User: The target is an HU family DNA-binding protein from Saccharicrinis aurantiacus.

Target sequence: MIEYIITALEDPRNRPNKKYYARPAYKATRTLNDAEQHITKASSLTKAETRGVVISLVDYIKQALLDGENVKIDGLGTFFLRTQSEGKNTEKEVSFRDFKNTTIGFKTDAELRKDVARGAQFRKKPKNK

Starting binder, a 68-residue minibinder: SSPERYFRRLIAQILELGLEGLFFLMKRSDDPRPLIELAASVISAYAQYNPPRAREMAERLARFIREN

How does the binder sit?

Advisor: Its first helix supplies most contacts. Binder Ile14 and Leu17 rest against target Leu57, with Leu17 also reaching Tyr60 and Ile73. Binder Tyr6 and Gln13 hydrogen-bond to a target loop, while Arg9 and Arg28 form salt bridges with target Glu111 and Asp59. The second helix lies against target Leu45, Glu49 and Gly52. All structures and outcomes here are computed predictions about the interface, not measurements.

User: What does L10Y do in the binder's first helix?

Advisor: Predicted binding is greatly reduced. Leu10 sits lightly against target Ile73, Asp74, Gly75 and Leu76, and with tyrosine the model finds no reliable placement for the binder. The ring may be too large for this spot.

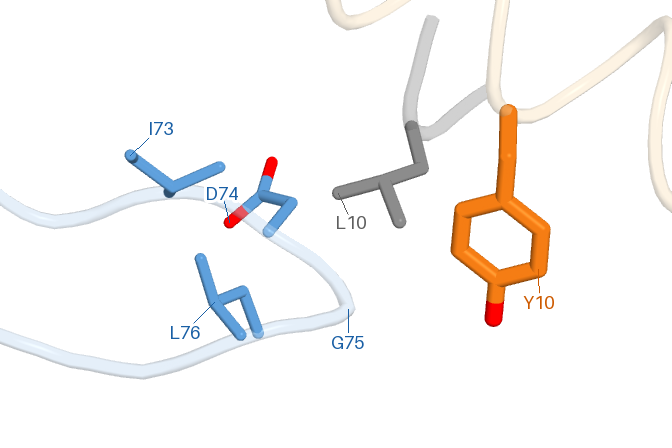
L10Y beside target Ile73, Asp74, Gly75 and Leu76, with the old side chain gray, the new one orange and target residues blue. In every panel, a dashed line is a polar contact in that particular model; a bond that most other predictions lack is treated as absent in the text.

User: And Q13K, one turn along?

Advisor: The calculation disfavors it. Gln13 lies against target Ile73 and Asp74 and hydrogen-bonds to the Asp74 backbone. The lysine variant has no dependable pose, so losing that bond is only a possible explanation.

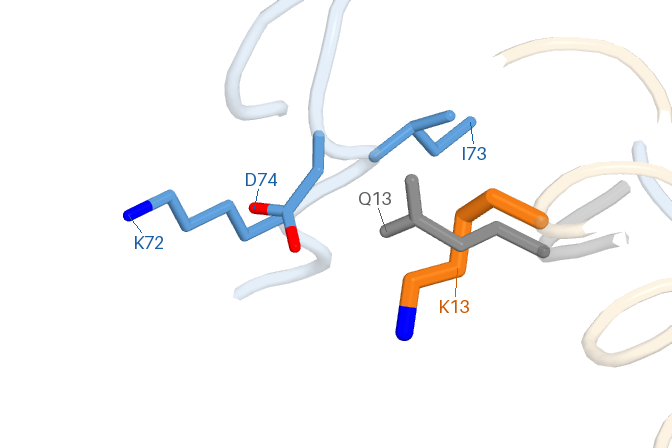
Q13K with target Lys72, Ile73 and Asp74.

User: What about G21L, also in the first helix?

Advisor: By the model, this variant is far less likely to bind. Gly21 just grazes target Ser56 and Tyr60, and leucine leaves the binder's placement uncertain. Having no side chain may be what lets the helix approach closely.

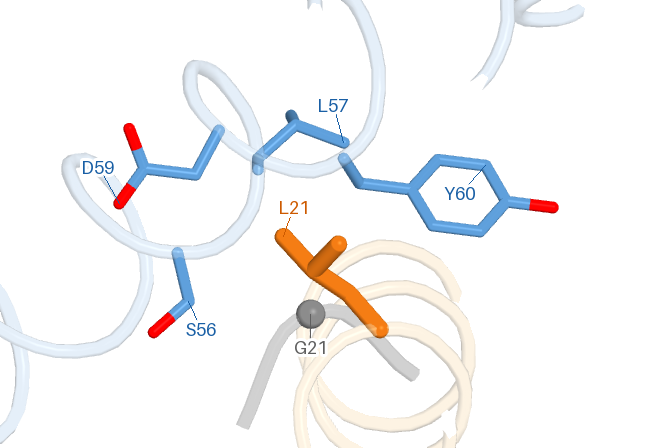
G21L with target Ser56, Leu57, Asp59 and Tyr60.

User: How does L22M fare next door?

Advisor: The modelled interface improves. Leu22 contacts target Ser56, whereas methionine reaches Val53 as well, and binder Leu15 gains packing against target Leu45 and Val53. The longer, flexible side chain probably fits this nonpolar patch better. This becomes the best design so far.

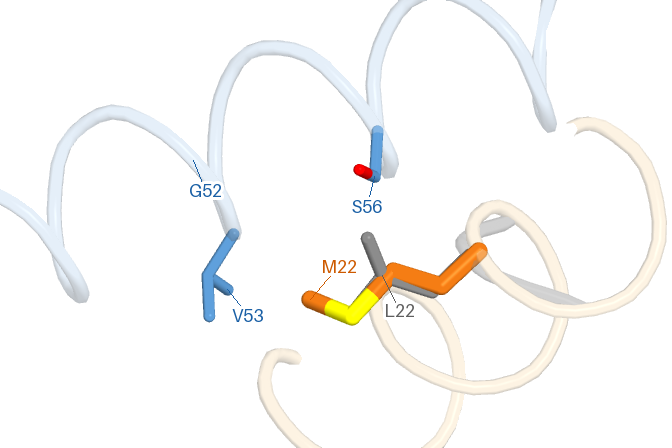
L22M with target Gly52, Val53 and Ser56.

User: What does Q13K do with Met22 in place?

Advisor: Predicted binding is again reduced. Lysine only brushes target Lys72, giving up glutamine's packing and its bond to the Asp74 backbone. Binder Arg9 also loses its salt bridge with target Glu111. A neutral amide seems to suit this backbone better than a positive charge near another lysine.

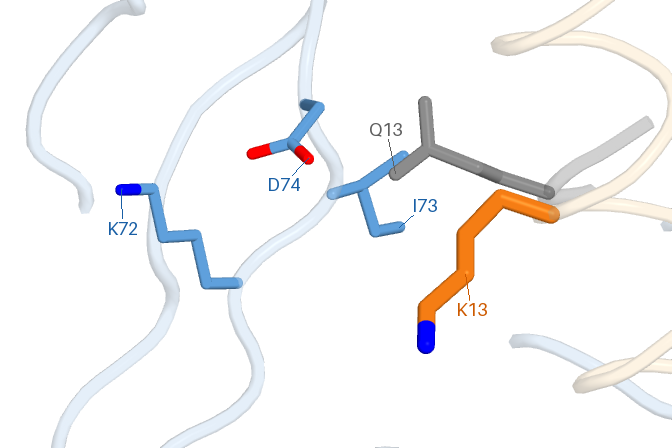
Q13K in the Met22 design, with target Lys72, Ile73 and Asp74.

User: And swapping isomers with L17I?

Advisor: The modelled interface deteriorates. Both residues contact target Leu57, Tyr60 and Ile73, so the contacts do not explain the difference. Isoleucine branches closer to the backbone and may fit less comfortably.

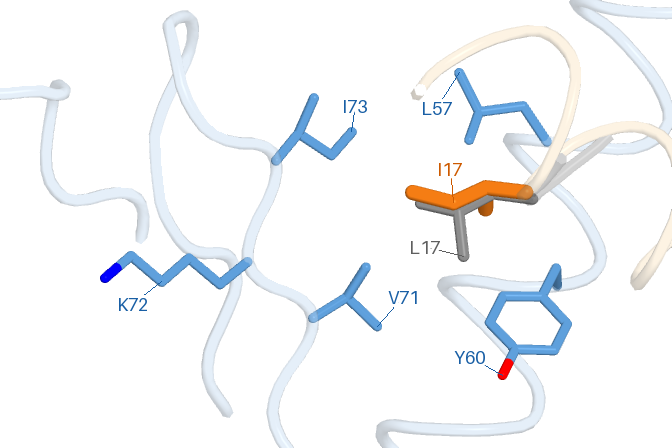
L17I with target Leu57, Tyr60, Val71, Lys72 and Ile73.

User: What happens with I11H in the first helix?

Advisor: This variant is less likely to bind, by the model. Ile11 skims target Ser43, and histidine adds only a faint touch on Ala42. Meanwhile binder Leu15 loses target Leu45, and binder Gln48 loses a hydrogen bond to target Ser44. The polar ring may unsettle packing around this loop.

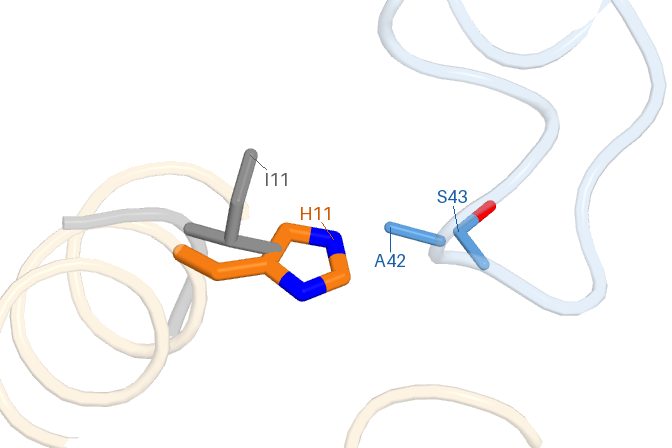
I11H with target Ala42 and Ser43.

User: How about L38H, in the second helix?

Advisor: The calculation strongly disfavors it. Binder Leu38 covers target Gly52, and with histidine no trustworthy complex emerges. Glycine leaves a helix surface exposed, which leucine plausibly covers better than a rigid, polar ring.

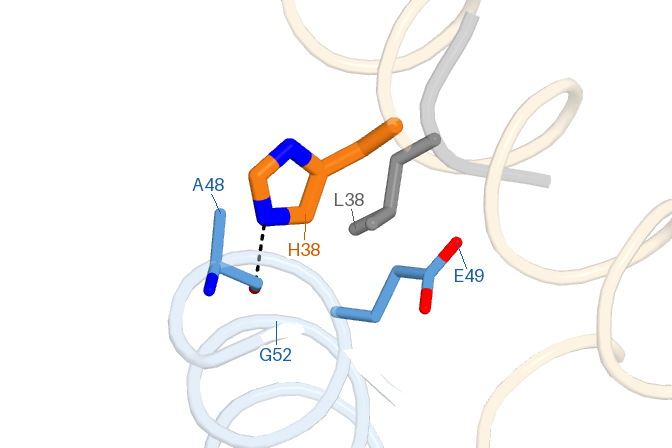
L38H with target Ala48, Glu49 and Gly52.

User: And L15R, back in the first helix?

Advisor: Predicted binding is sharply reduced. Leu15 nestles against target Leu45 and Val53, while the arginine variant cannot be positioned with confidence. Burying a charge between hydrophobic side chains is probably costly.

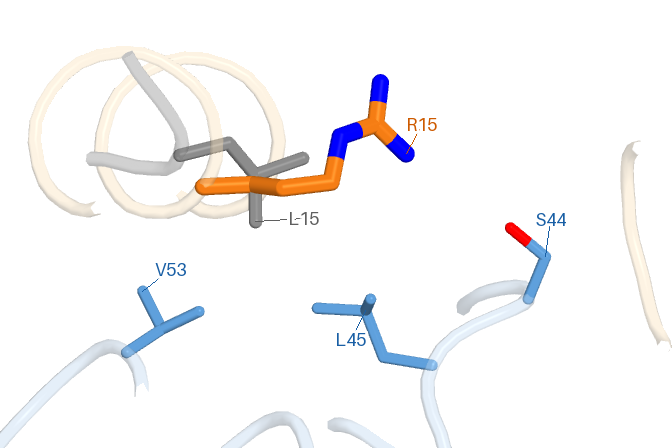
L15R with target Ser44, Leu45 and Val53.

User: What does A45V do in the second helix?

Advisor: The calculation favors it. In the best design so far, binder Ala45 hardly reaches target Leu45, but valine packs against it. The added methyl groups appear to fill a small gap. Val45 is carried forward with Met22.

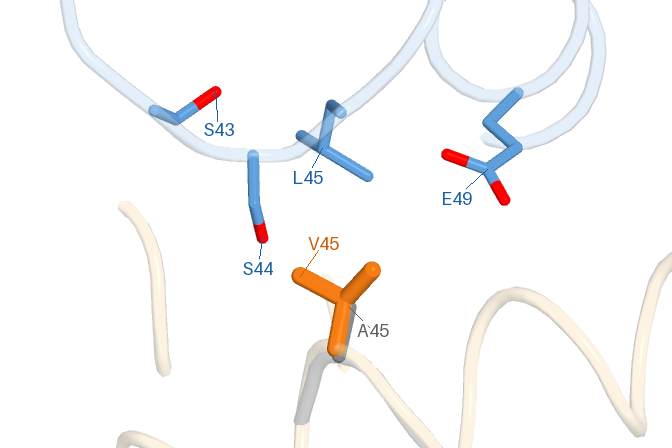
A45V with target Ser43, Ser44, Leu45 and Glu49.

User: And S41R, a turn earlier?

Advisor: The modelled interface deteriorates. Ser41 touches and hydrogen-bonds to target Glu49. Arginine makes a salt bridge there, contacts target Leu45 and bonds to the Ser44 backbone. However, binder Leu15, Val42 and Gln48 lose their contacts with target Leu45, Glu49 and Ser44, respectively. Its bulk seems to cost the neighbors more than its new bonds return.

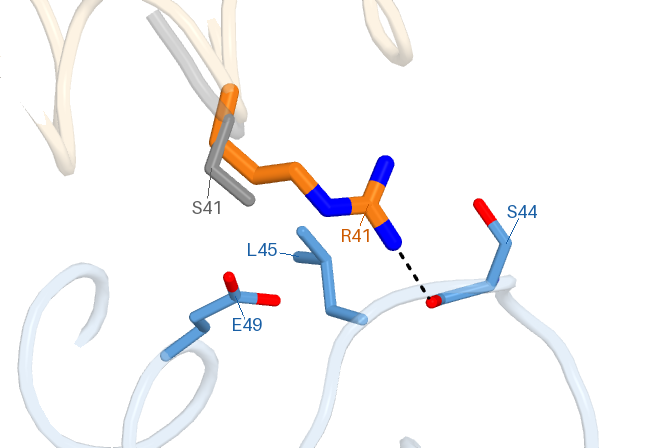
S41R with target Ser44, Leu45 and Glu49.

User: What about I11L?

Advisor: Predicted binding is improved. Ile11 now makes only glancing contact with target Leu45, whereas leucine packs against it. Branching farther from the backbone probably puts nonpolar atoms within reach, without histidine's polarity. Leu11 joins Met22 and Val45 in the best design so far.

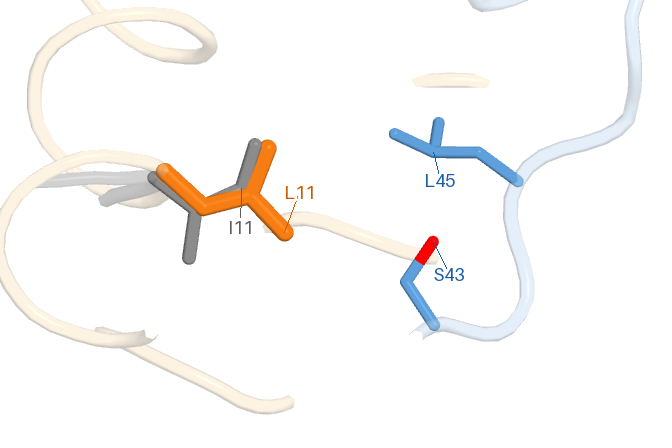
I11L with target Ser43 and Leu45.

User: How does V45L compare?

Advisor: It is much less likely to bind, by the model. The binder's new leucine keeps contact with target Leu45 and adds Ser44, but binder Ser41 and Val42 stop packing against target Glu49. Valine seems to fill the available space, while leucine may push the second helix away.

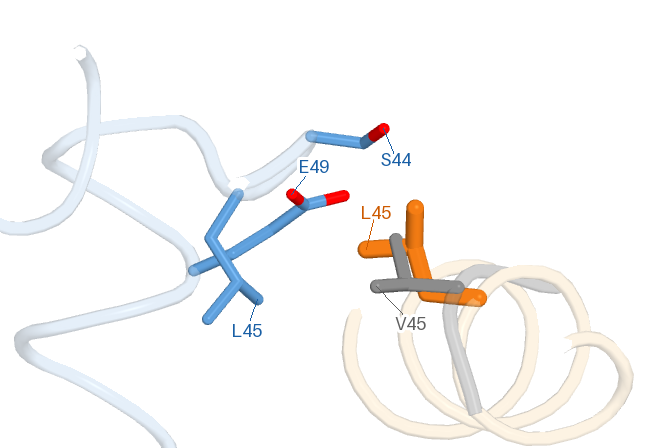
V45L with target Ser44, Leu45 and Glu49.

User: What does G21Y do?

Advisor: The modelled interface deteriorates severely. Tyrosine presses against target Ser56, Asp59 and Tyr60, where glycine made little contact. But binder Glu20 loses target Tyr60, and binder Leu25 loses Ser56 and Asp59. Together with the leucine variant, this suggests that bulk here wedges the helices apart.

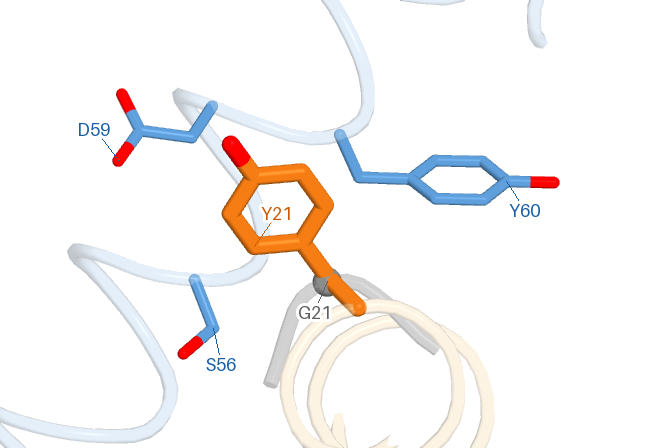
G21Y with target Ser56, Asp59 and Tyr60.

User: And S41H?

Advisor: It is heavily disfavored by the calculation. Histidine preserves serine's packing and hydrogen bond with target Glu49, and binder Val45 gains target Ser44. Yet binder Leu11, Leu25 and Val42 lose packing against target Leu45, Ser56 and Glu49, respectively. As with arginine, a larger residue appears to shift the binder.

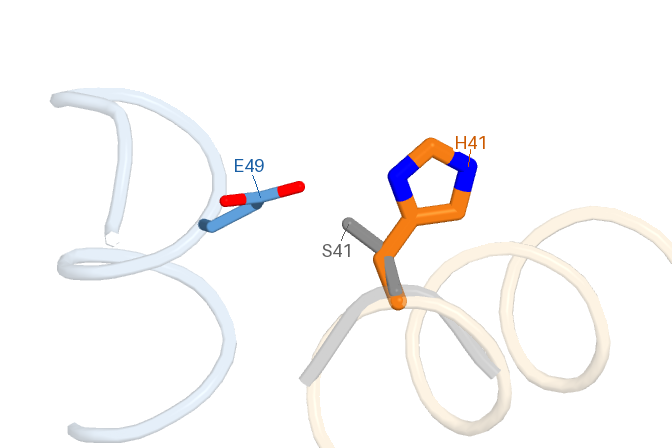
S41H with target Glu49.

User: How about L25M, late in the first helix?

Advisor: Predicted binding is essentially unchanged. Methionine contacts target Ser56 and Asp59 just as leucine does, so either nonpolar chain seems adequate. Leu25 stays.

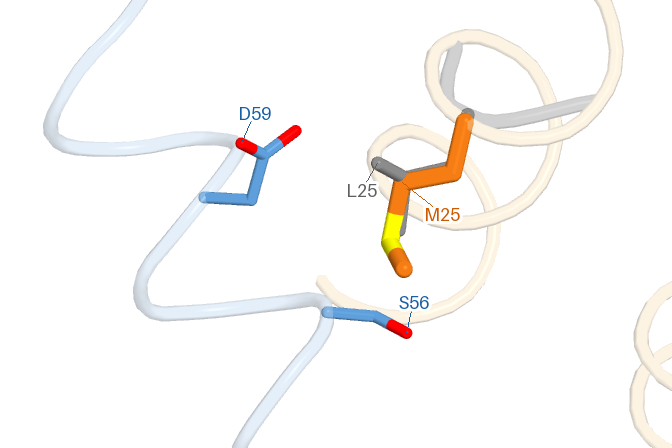
L25M with target Ser56 and Asp59.

User: And E20L, in the same helix?

Advisor: The modelled interface is about the same. Both side chains lie against target Tyr60, suggesting that this contact relies on their carbon atoms more than on charge. Glu20 is retained.

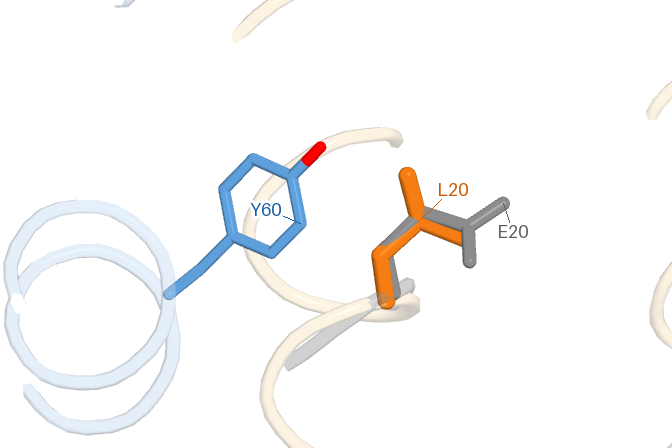
E20L with target Tyr60.

User: Which design comes out best overall?

Advisor: The one carrying I11L/L22M/A45V. Its predicted binding is greatly improved over the start, and its interface is modelled with confidence.

Final sequence: SSPERYFRRLLAQILELGLEGMFFLMKRSDDPRPLIELAASVISVYAQYNPPRAREMAERLARFIREN

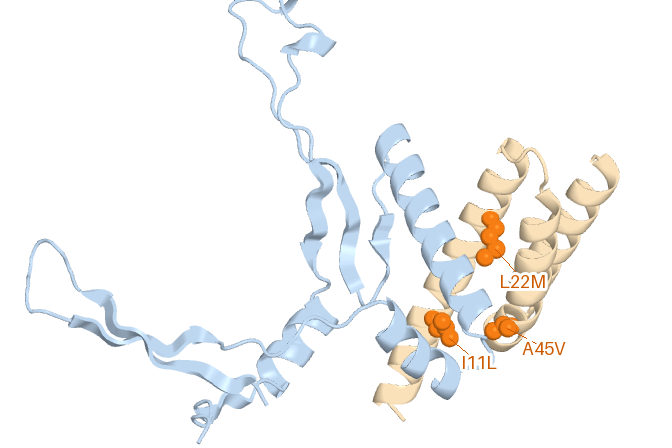
The whole final complex, with the target pale blue, the binder pale orange and side chains that differ from the start as orange spheres.

User: So what does this target want from a binder?

Advisor: The predictions favor well-fitted nonpolar side chains around target Leu45 and Val53, supplied by binder Leu11, Leu15, Met22 and Val45. They also favor leucine at binder position 17 against target Leu57, Tyr60 and Ile73, at 10 against Gly75 and Leu76, and at 38 over Gly52.

Among polar contacts, they prefer binder Gln13 at the target Asp74 backbone and the small Ser41 at target Glu49. The salt bridges from binder Arg9 and Arg28 are present in the final model, though neither residue is varied. Binder positions 20 and 25 tolerate the substitutions tried.

The calculation argues against bulk at binder positions 10, 21 and 41, polar or charged replacements at 11, 15 and 38, lysine at 13, isoleucine at 17, and growing from valine to leucine at 45. Extra contacts tend to be favored when the neighbors keep theirs.